Scientist: The target is a transposase of the IS30 family, or possibly one domain of it: MNKFFDLDNRKKLQFLLSDGFSLTIIQKKLNITRSILYTELKRGLTAEEYQNRQYVKYSPVKAIVSEIKKYVGEDSWDVVKEACYEKRDL

The starting nanobody is: EVQLVESGGGLVQPGGSLRLSCAASGRTSDIILMGWFRQAPGQEREFVALIVWSSGRTDYSDSAKGRFTISRDNAKNTVYLQMNSLKPEDTGVYFCAAFSIYRPPPFYWGQGTQVTVSS

Predicted complex (target, then binder):
Amino acid sequence: MNKFFDLDNRKKLQFLLSDGFSLTIIQKKLNITRSILYTELKRGLTAEEYQNRQYVKYSPVKAIVSEIKKYVGEDSWDVVKEACYEKRDL
Amino acid sequence: EVQLVESGGGLVQPGGSLRLSCAASGRTSDIILMGWFRQAPGQEREFVALIVWSSGRTDYSDSAKGRFTISRDNAKNTVYLQMNSLKPEDTGVYFCAAFSIYRPPPFYWGQGTQVTVSS
Repeated sequence: MNKFFDLDNRKKLQFLLSDGFSLTIIQKKLNITRSILYTELKRGLTAEEYQNRQYVKYSPVKAIVSEIKKYVGEDSWDVVKEACYEKRDL
Repeated sequence: EVQLVESGGGLVQPGGSLRLSCAASGRTSDIILMGWFRQAPGQEREFVALIVWSSGRTDYSDSAKGRFTISRDNAKNTVYLQMNSLKPEDTGVYFCAAFSIYRPPPFYWGQGTQVTVSS
């Protein structure tokens, strides 16, 4: 269960990743475990981006969509994406 | 915070109808979409229907399509589930949910309301 990554902390993660900080440094700056960090990276990246360690491509909106998609069927994923992107101009 | 209170459950015969309500209160401006889920004894919570708060766009599970309608009354911050042609397999506890991008986890749940479809 995600207990740390609200929108503000997701934006902070995005900023740290795009500035090139190592995962070890980011972990310390956010005061989170490596497990929590990797779990969030999986939420905010495509599977390909995560496998290839393209962490600078992390997206807060993608992470939020990933969390909501767990609750609905695949046929509703596009509606969830639309709702999330429509609410935020990200 | 957001609080959700469901009502409208009950006992109904097969082929009958029920209308569920979910009143939202608190920081309702944070909600991006709302939905209905159900849980039968010994089973996991199952998606039924959702509605996008801003646009009113809806979507349904396969089991709900054609029989159930989700709707919203903007003035009352209330979401409804009209359930028609009810079957015994629709029996369960029905939960209202609201989703927000501003909190972890991104969802709020109501307490649930029991629906029993029995001959």

Where do they meet?

Colleague: Along the target's helical stretch from Ile64 to Glu86, the loop beyond it, and the N-terminus. The nanobody's CDR1 lies near target Val80 and Cys84, CDR2 near Val79 and Glu82, and CDR3 near Ile68 and the N-terminal residues. Its framework covers target Tyr71. Numbering runs sequentially along each chain, not by an antibody scheme. All structures and binding outcomes here are computed, not measured.

Scientist: What does Phe107Asn in CDR3 do?

Colleague: Phe107 rests against target Tyr71. With Asn, the design scores above the start and becomes the working design. Asn107 has no lasting contact, but binder Pro106 now meets Tyr71 and Pro105 meets target Glu67, while some N-terminal contacts go. Removing the ring may let the loop settle against the helix.

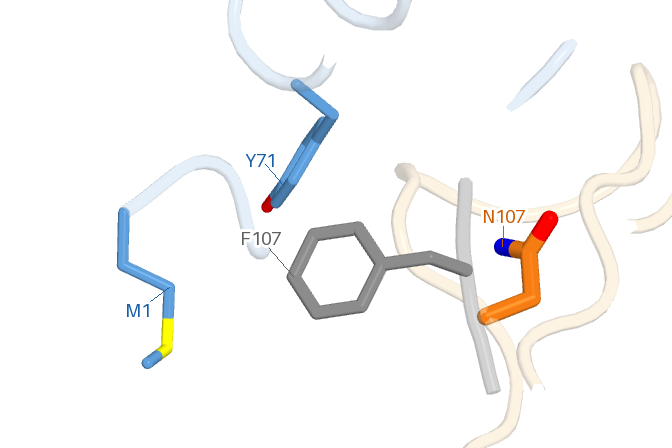
Phe107Asn near target Met1 and Tyr71, with the old side chain gray, the new one orange and target residues blue. Each close-up shows one of several predicted models, with close polar atoms joined by dashes; the text follows the consensus of the predictions, so the two can differ.

Scientist: And Pro104Leu/Pro105Thr in the same loop?

Colleague: Pro104 touches target Asn2 and Asp6, and Pro105 touches Glu67 and Ile68. The score is about level, so the working design stays. Leu104 spreads along target Asn2 through Asp6, while Thr105 keeps only Glu67. A gain and a loss may be cancelling.

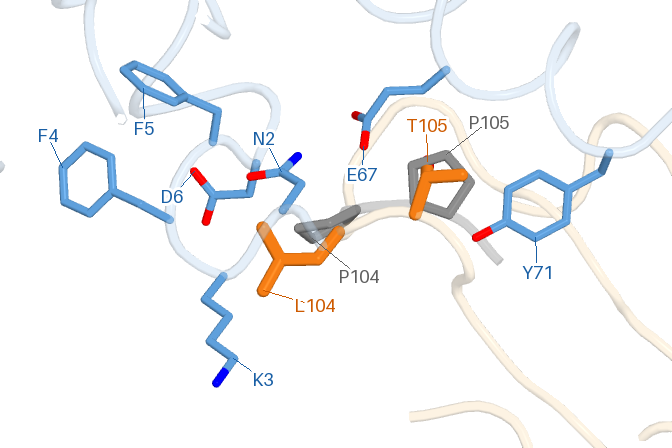
Pro104Leu/Pro105Thr with target Asn2 through Asp6, Glu67 and Tyr71.

Scientist: How about Leu33Gly/Phe99Tyr?

Colleague: Leu33 in CDR1 sits on target Val80 and Ala83, and Phe99 in CDR3 on Ile68 and Tyr71. This design is far less likely to bind, by the model, and has no reliable placement on the target. Losing a side chain and adding a hydroxyl could each spoil hydrophobic packing, but their effects can't be separated here.

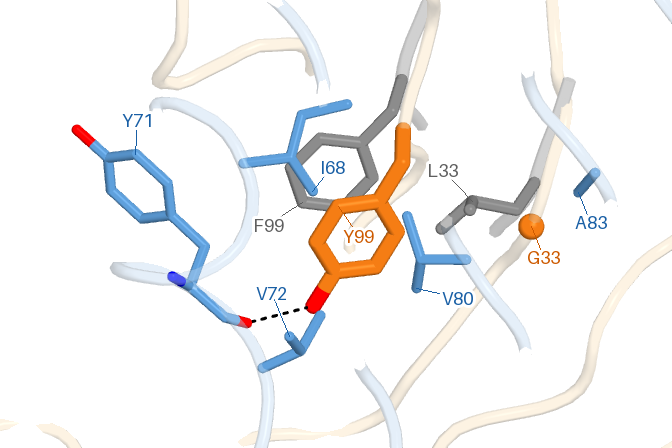
Leu33Gly/Phe99Tyr with target Ile68, Tyr71, Val72, Val80 and Ala83.

Scientist: What happens with Ile32Val?

Colleague: Ile32 in CDR1 leans on target Cys84 and Lys87. The modelled interface holds steady, and the mutation isn't kept. Valine retains those partners and adds Ala83, so a slightly smaller branched side chain seems to serve equally well.

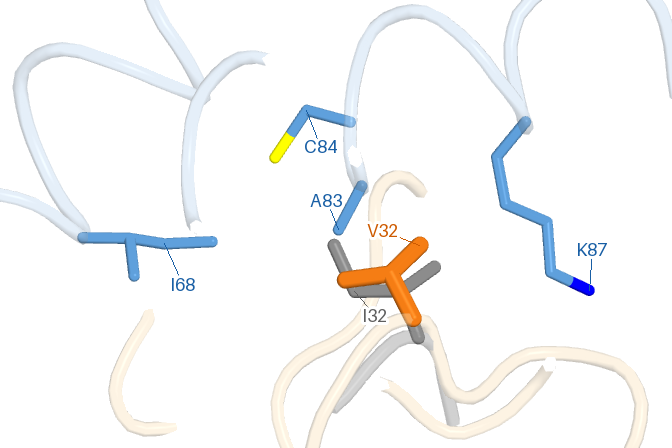
Ile32Val with target Ile68, Ala83, Cys84 and Lys87.

Scientist: Does Ser100Asp change anything?

Colleague: Ser100 in CDR3 has no regular partner on the target. The design scores about the same, so serine stays. Aspartate finds no partner either, which probably explains why the charge is tolerated. A backbone hydrogen bond appears between binder Tyr102 and target Leu7, without evident benefit.

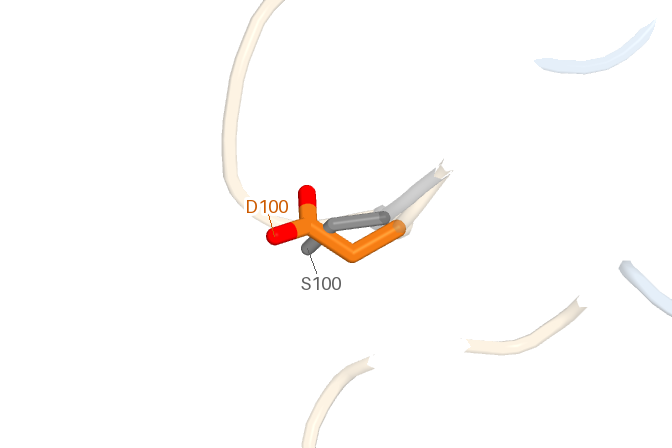
Ser100Asp, with no target residue close enough to draw.

Scientist: What about Pro106Met?

Colleague: Pro106 lies against target Tyr71. With methionine, the modelled interface deteriorates. Met106 reaches target Asp6 instead, and binder Pro105 loses Glu67. The rigid proline may help hold this part of CDR3 against the helix.

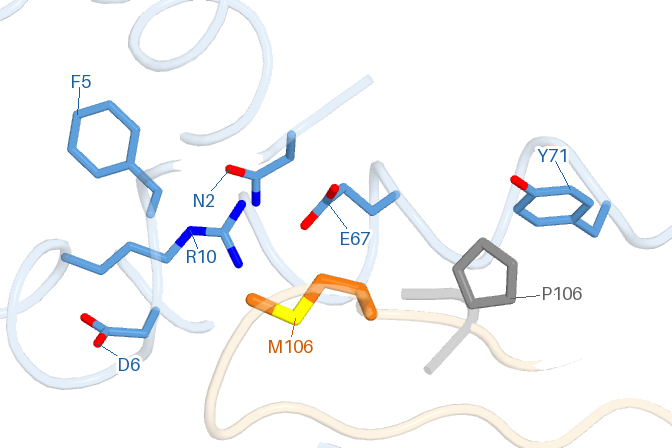
Pro106Met with target Asn2, Phe5, Asp6, Arg10, Glu67 and Tyr71.

Scientist: In CDR2, how does Val52Ala/Ser54Glu fare?

Colleague: Val52 touches target Ala83, and Ser54 hydrogen-bonds to Glu86. The pair scores above the working design, and both mutations are carried forward. Ala52 only grazes target Val79 and Ala83, and Glu54 hardly meets Glu86. Binder Tyr102 gains the backbone bond to Leu7, but that also appears with Ser100Asp. The contacts don't explain the gain, and neither mutation can be credited alone.

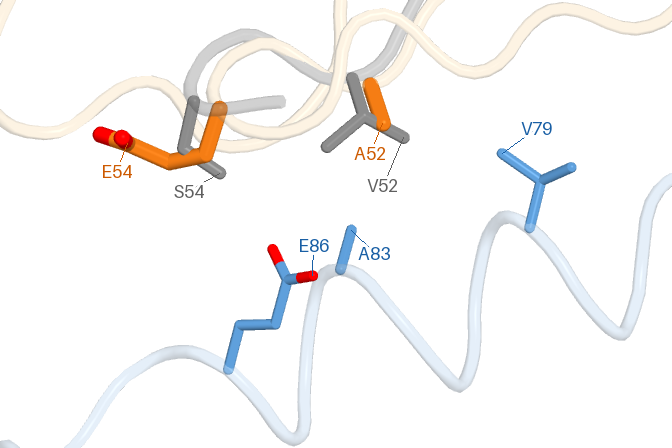
Val52Ala/Ser54Glu with target Val79, Ala83 and Glu86.

Scientist: And Pro105Leu?

Colleague: Pro105 sits against target Glu67 and Ile68. Leucine makes the design less likely to bind, by the model. It keeps both partners, but binder Tyr102 loses its bond to Leu7, and framework Lys65 loses a salt bridge with target Asp75. Proline's influence on loop shape may matter more than its own contacts.

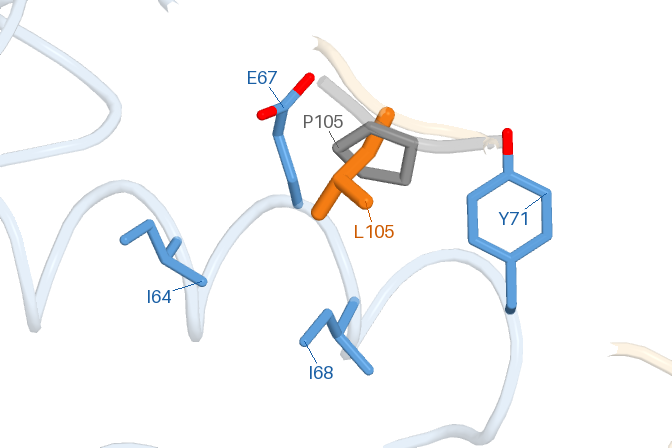
Pro105Leu with target Ile64, Glu67, Ile68 and Tyr71.

Scientist: What does Leu33Ser do?

Colleague: Leu33 now nestles among target Ile68, Val80 and Ala83. The design scores far below the working design. Serine makes no lasting contact, and new hydrogen bonds elsewhere don't compensate. A small polar side chain probably leaves this hydrophobic patch unfilled, which could also account for the glycine design.

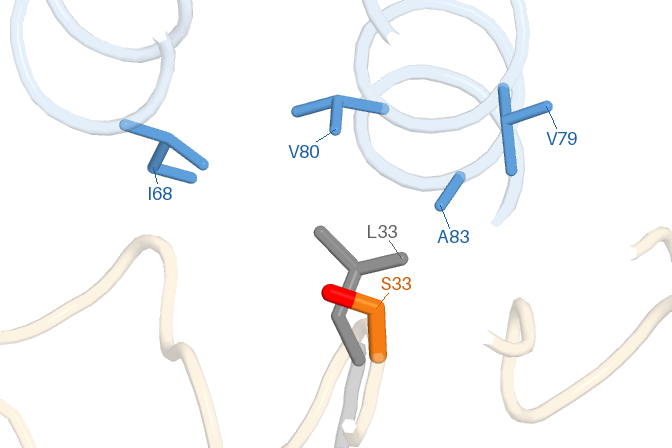
Leu33Ser with target Ile68, Val79, Val80 and Ala83.

Scientist: How does Pro105Ser compare?

Colleague: It replaces the same proline, against target Glu67 and Ile68. The modelled interface deteriorates. Ser105 leaves the helix to hydrogen-bond with the backbone of target Asn2, and binder Pro106 loses Tyr71. Again the loop's shape may be disturbed, though proline isn't indispensable, since threonine is tolerated alongside Leu104.

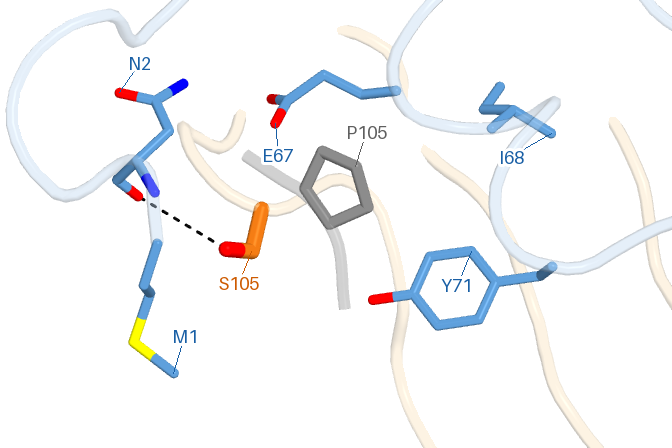
Pro105Ser with target Met1, Asn2, Glu67, Ile68 and Tyr71.

Scientist: What about Arg57Phe in CDR2?

Colleague: Arg57 lies on target Val79 and forms a salt bridge with Glu82. Phenylalanine scores below it. The ring touches both residues but can't pair with the carboxylate, so the lost positive charge is the likely cost.

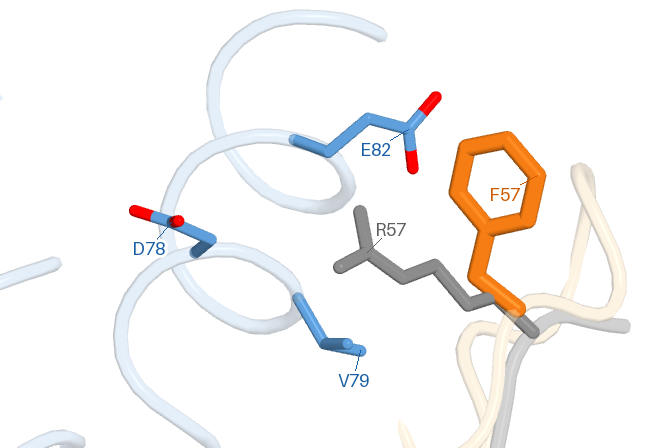
Arg57Phe with target Asp78, Val79 and Glu82.

Scientist: And Pro104Ala?

Colleague: Pro104 contacts target Asn2 and Asp6. The modelled interface improves, and this becomes the working design. Ala104 lies along Asn2 through Asp6, binder Pro105 shifts to target Met1, and Pro106 takes up Glu67 and Ile68. A small residue with a freer backbone may let the loop fit both surfaces. Leu104 has the same partners with no gain, so those contacts alone may not be enough, although Thr105 clouds that comparison.

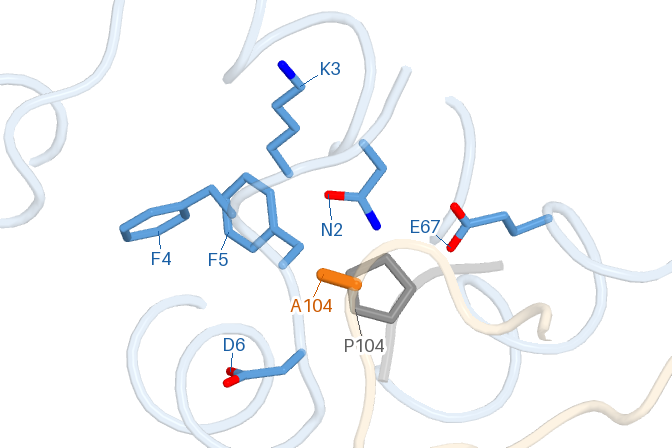
Pro104Ala with target Asn2 through Asp6 and Glu67.

Scientist: What comes of Leu50Phe?

Colleague: Leu50 in CDR2 rests on target Val72 and Val79. The design is less likely to bind, by the model. Phenylalanine keeps those partners and adds Ser76 and Val80, so the contacts don't explain the drop. The ring may be too bulky for the space.

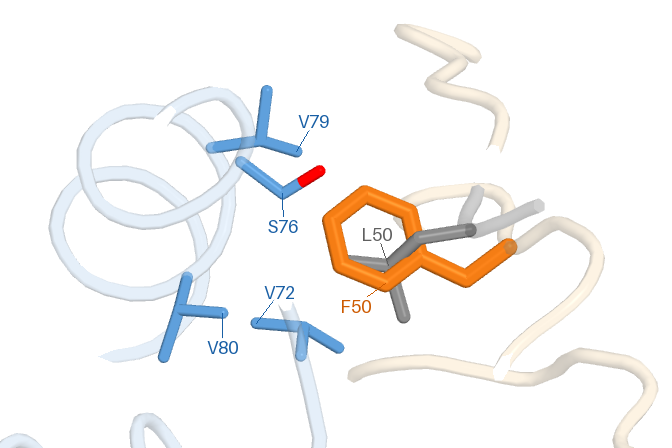
Leu50Phe with target Val72, Ser76, Val79 and Val80.

Scientist: How about Ser55Asn/Arg103Lys?

Colleague: Ser55 in CDR2 just brushes target Glu86, as Arg103 in CDR3 does Phe5 and Asp6. The score is essentially unchanged, and neither mutation is kept. Asn55 hydrogen-bonds to target Glu82 and Glu86, while Lys103 stays marginal. Bonds at an exposed edge may do little more than replace bonds to water.

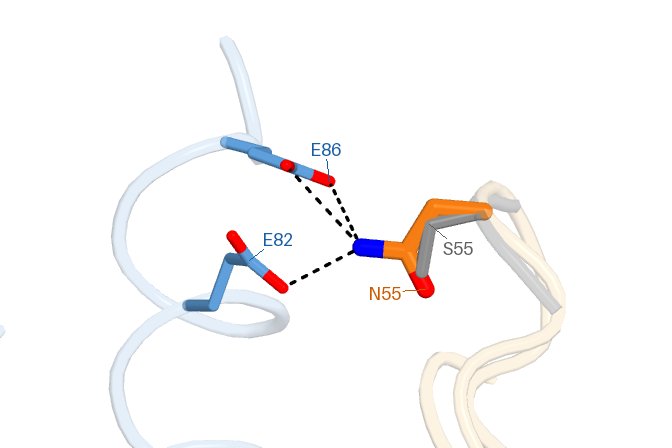
Ser55Asn with target Glu82 and Glu86.

Scientist: And Arg57Tyr/Ile101Met?

Colleague: Arg57 has its contact with target Val79 and its salt bridge to Glu82. Ile101 in CDR3 sits among target Leu7, Ile64, Lys87 and Leu90, with a backbone hydrogen bond to Leu7. The pair scores below the working design. Tyr57 touches Glu82 without a salt bridge, Met101 keeps only Ile64 and Lys87, and binder Tyr102 loses target Asp89. The missing charge fits the Arg57Phe result, but either mutation could contribute.

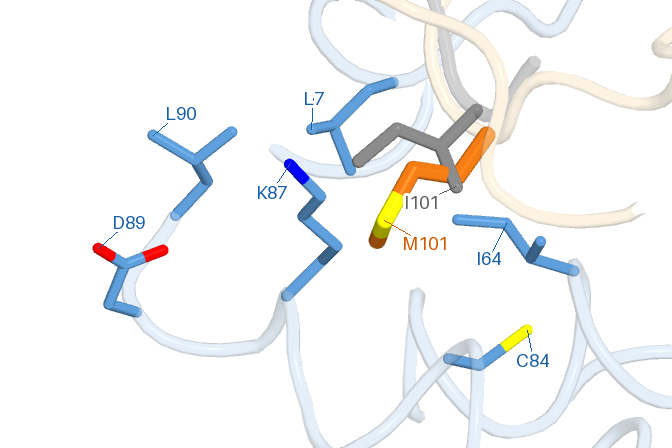
Ile101Met with target Leu7, Ile64, Cys84, Lys87, Asp89 and Leu90.

Scientist: What does Leu33Lys do?

Colleague: Leu33 still occupies the patch of target Ile68, Val80 and Ala83. With lysine, the design is far less likely to bind, by the model, and no trustworthy arrangement of the complex emerges. Burying a charge there is probably costly. Together with glycine and serine, this suggests the position needs hydrophobic bulk.

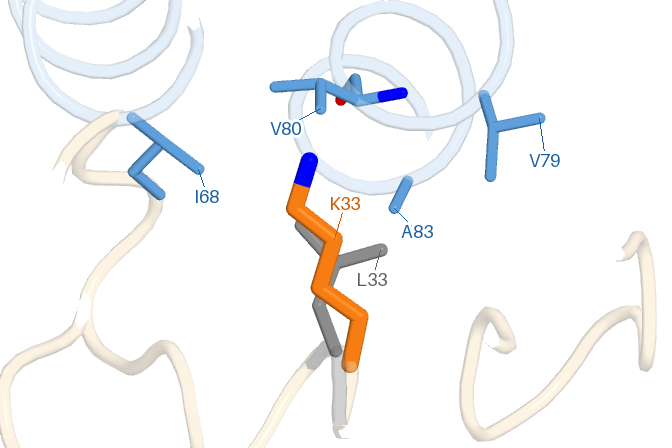
Leu33Lys laid onto the earlier design's pose, with target Ile68, Val79, Val80 and Ala83.

Scientist: How does Thr58Val/Pro106Asp fare?

Colleague: Thr58 in CDR2 only skims target Val79, while Pro106 now lies on Glu67 and Ile68. The modelled interface deteriorates sharply. Val58 remains marginal, Asp106 leaves the helix and scarcely reaches target Lys3, and binder Ala104 loses Asn2, Phe4 and Phe5. Losing proline may loosen the loop, as with methionine, and Glu67 may repel the aspartate. A contribution from Val58 can't be excluded.

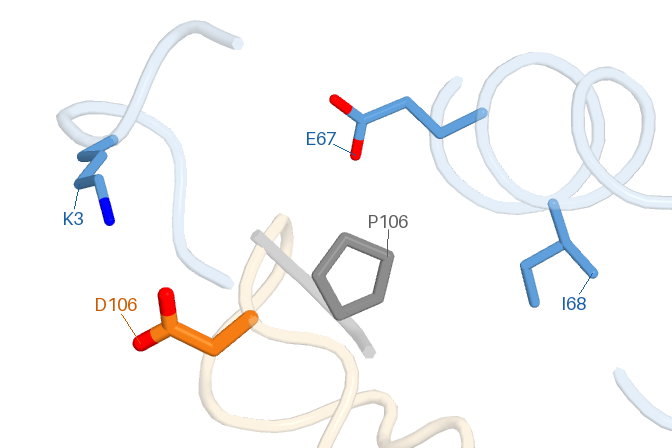
Pro106Asp with target Lys3, Glu67 and Ile68.

Scientist: Which design comes out best overall?

Colleague: The one carrying Val52Ala/Ser54Glu/Pro104Ala/Phe107Asn. It scores far above the start, and its predicted interface is confident. In it, Asn107 touches and hydrogen-bonds to target Tyr71. Its sequence is: EVQLVESGGGLVQPGGSLRLSCAASGRTSDIILMGWFRQAPGQEREFVALIAWESGRTDYSDSAKGRFTISRDNAKNTVYLQMNSLKPEDTGVYFCAAFSIYRAPPNYWGQGTQVTVSS

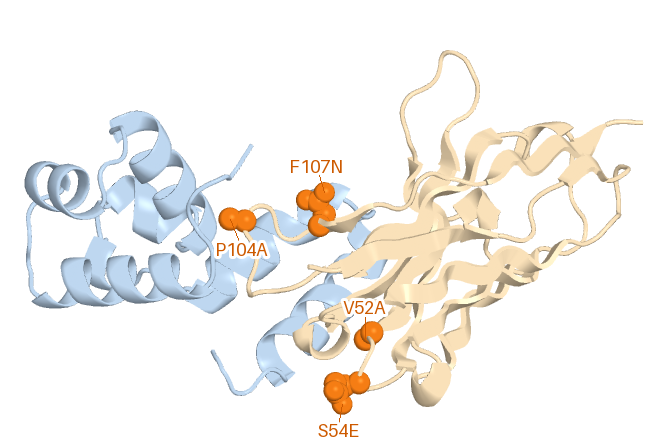
The final complex, with the target pale blue, the binder pale orange and side chains that differ from the start as orange spheres.

Scientist: So what does this target want from a binder?

Colleague: The predictions favor a well-fitted hydrophobic center: binder Leu33 on target Ile68, Val80 and Ala83, and Leu50 on Val72 and Val79. Binder Phe99 and Ile101 extend that surface, though neither is changed on its own, and framework Phe37 and Trp109 cover target Tyr71. At the edge, they favor a positive side chain at binder position 57, opposite target Glu82. In CDR3, they favor a small Ala104 along the target's N-terminus, prolines at 105 and 106, and asparagine over phenylalanine at 107. In CDR2, Ala52 and Glu54 are favored as a pair.

They argue against small polar or charged residues at binder position 33, aromatic rings at 50 or 57, and replacing Pro106. Extra contacts or hydrogen bonds alone are no guarantee of better predicted binding.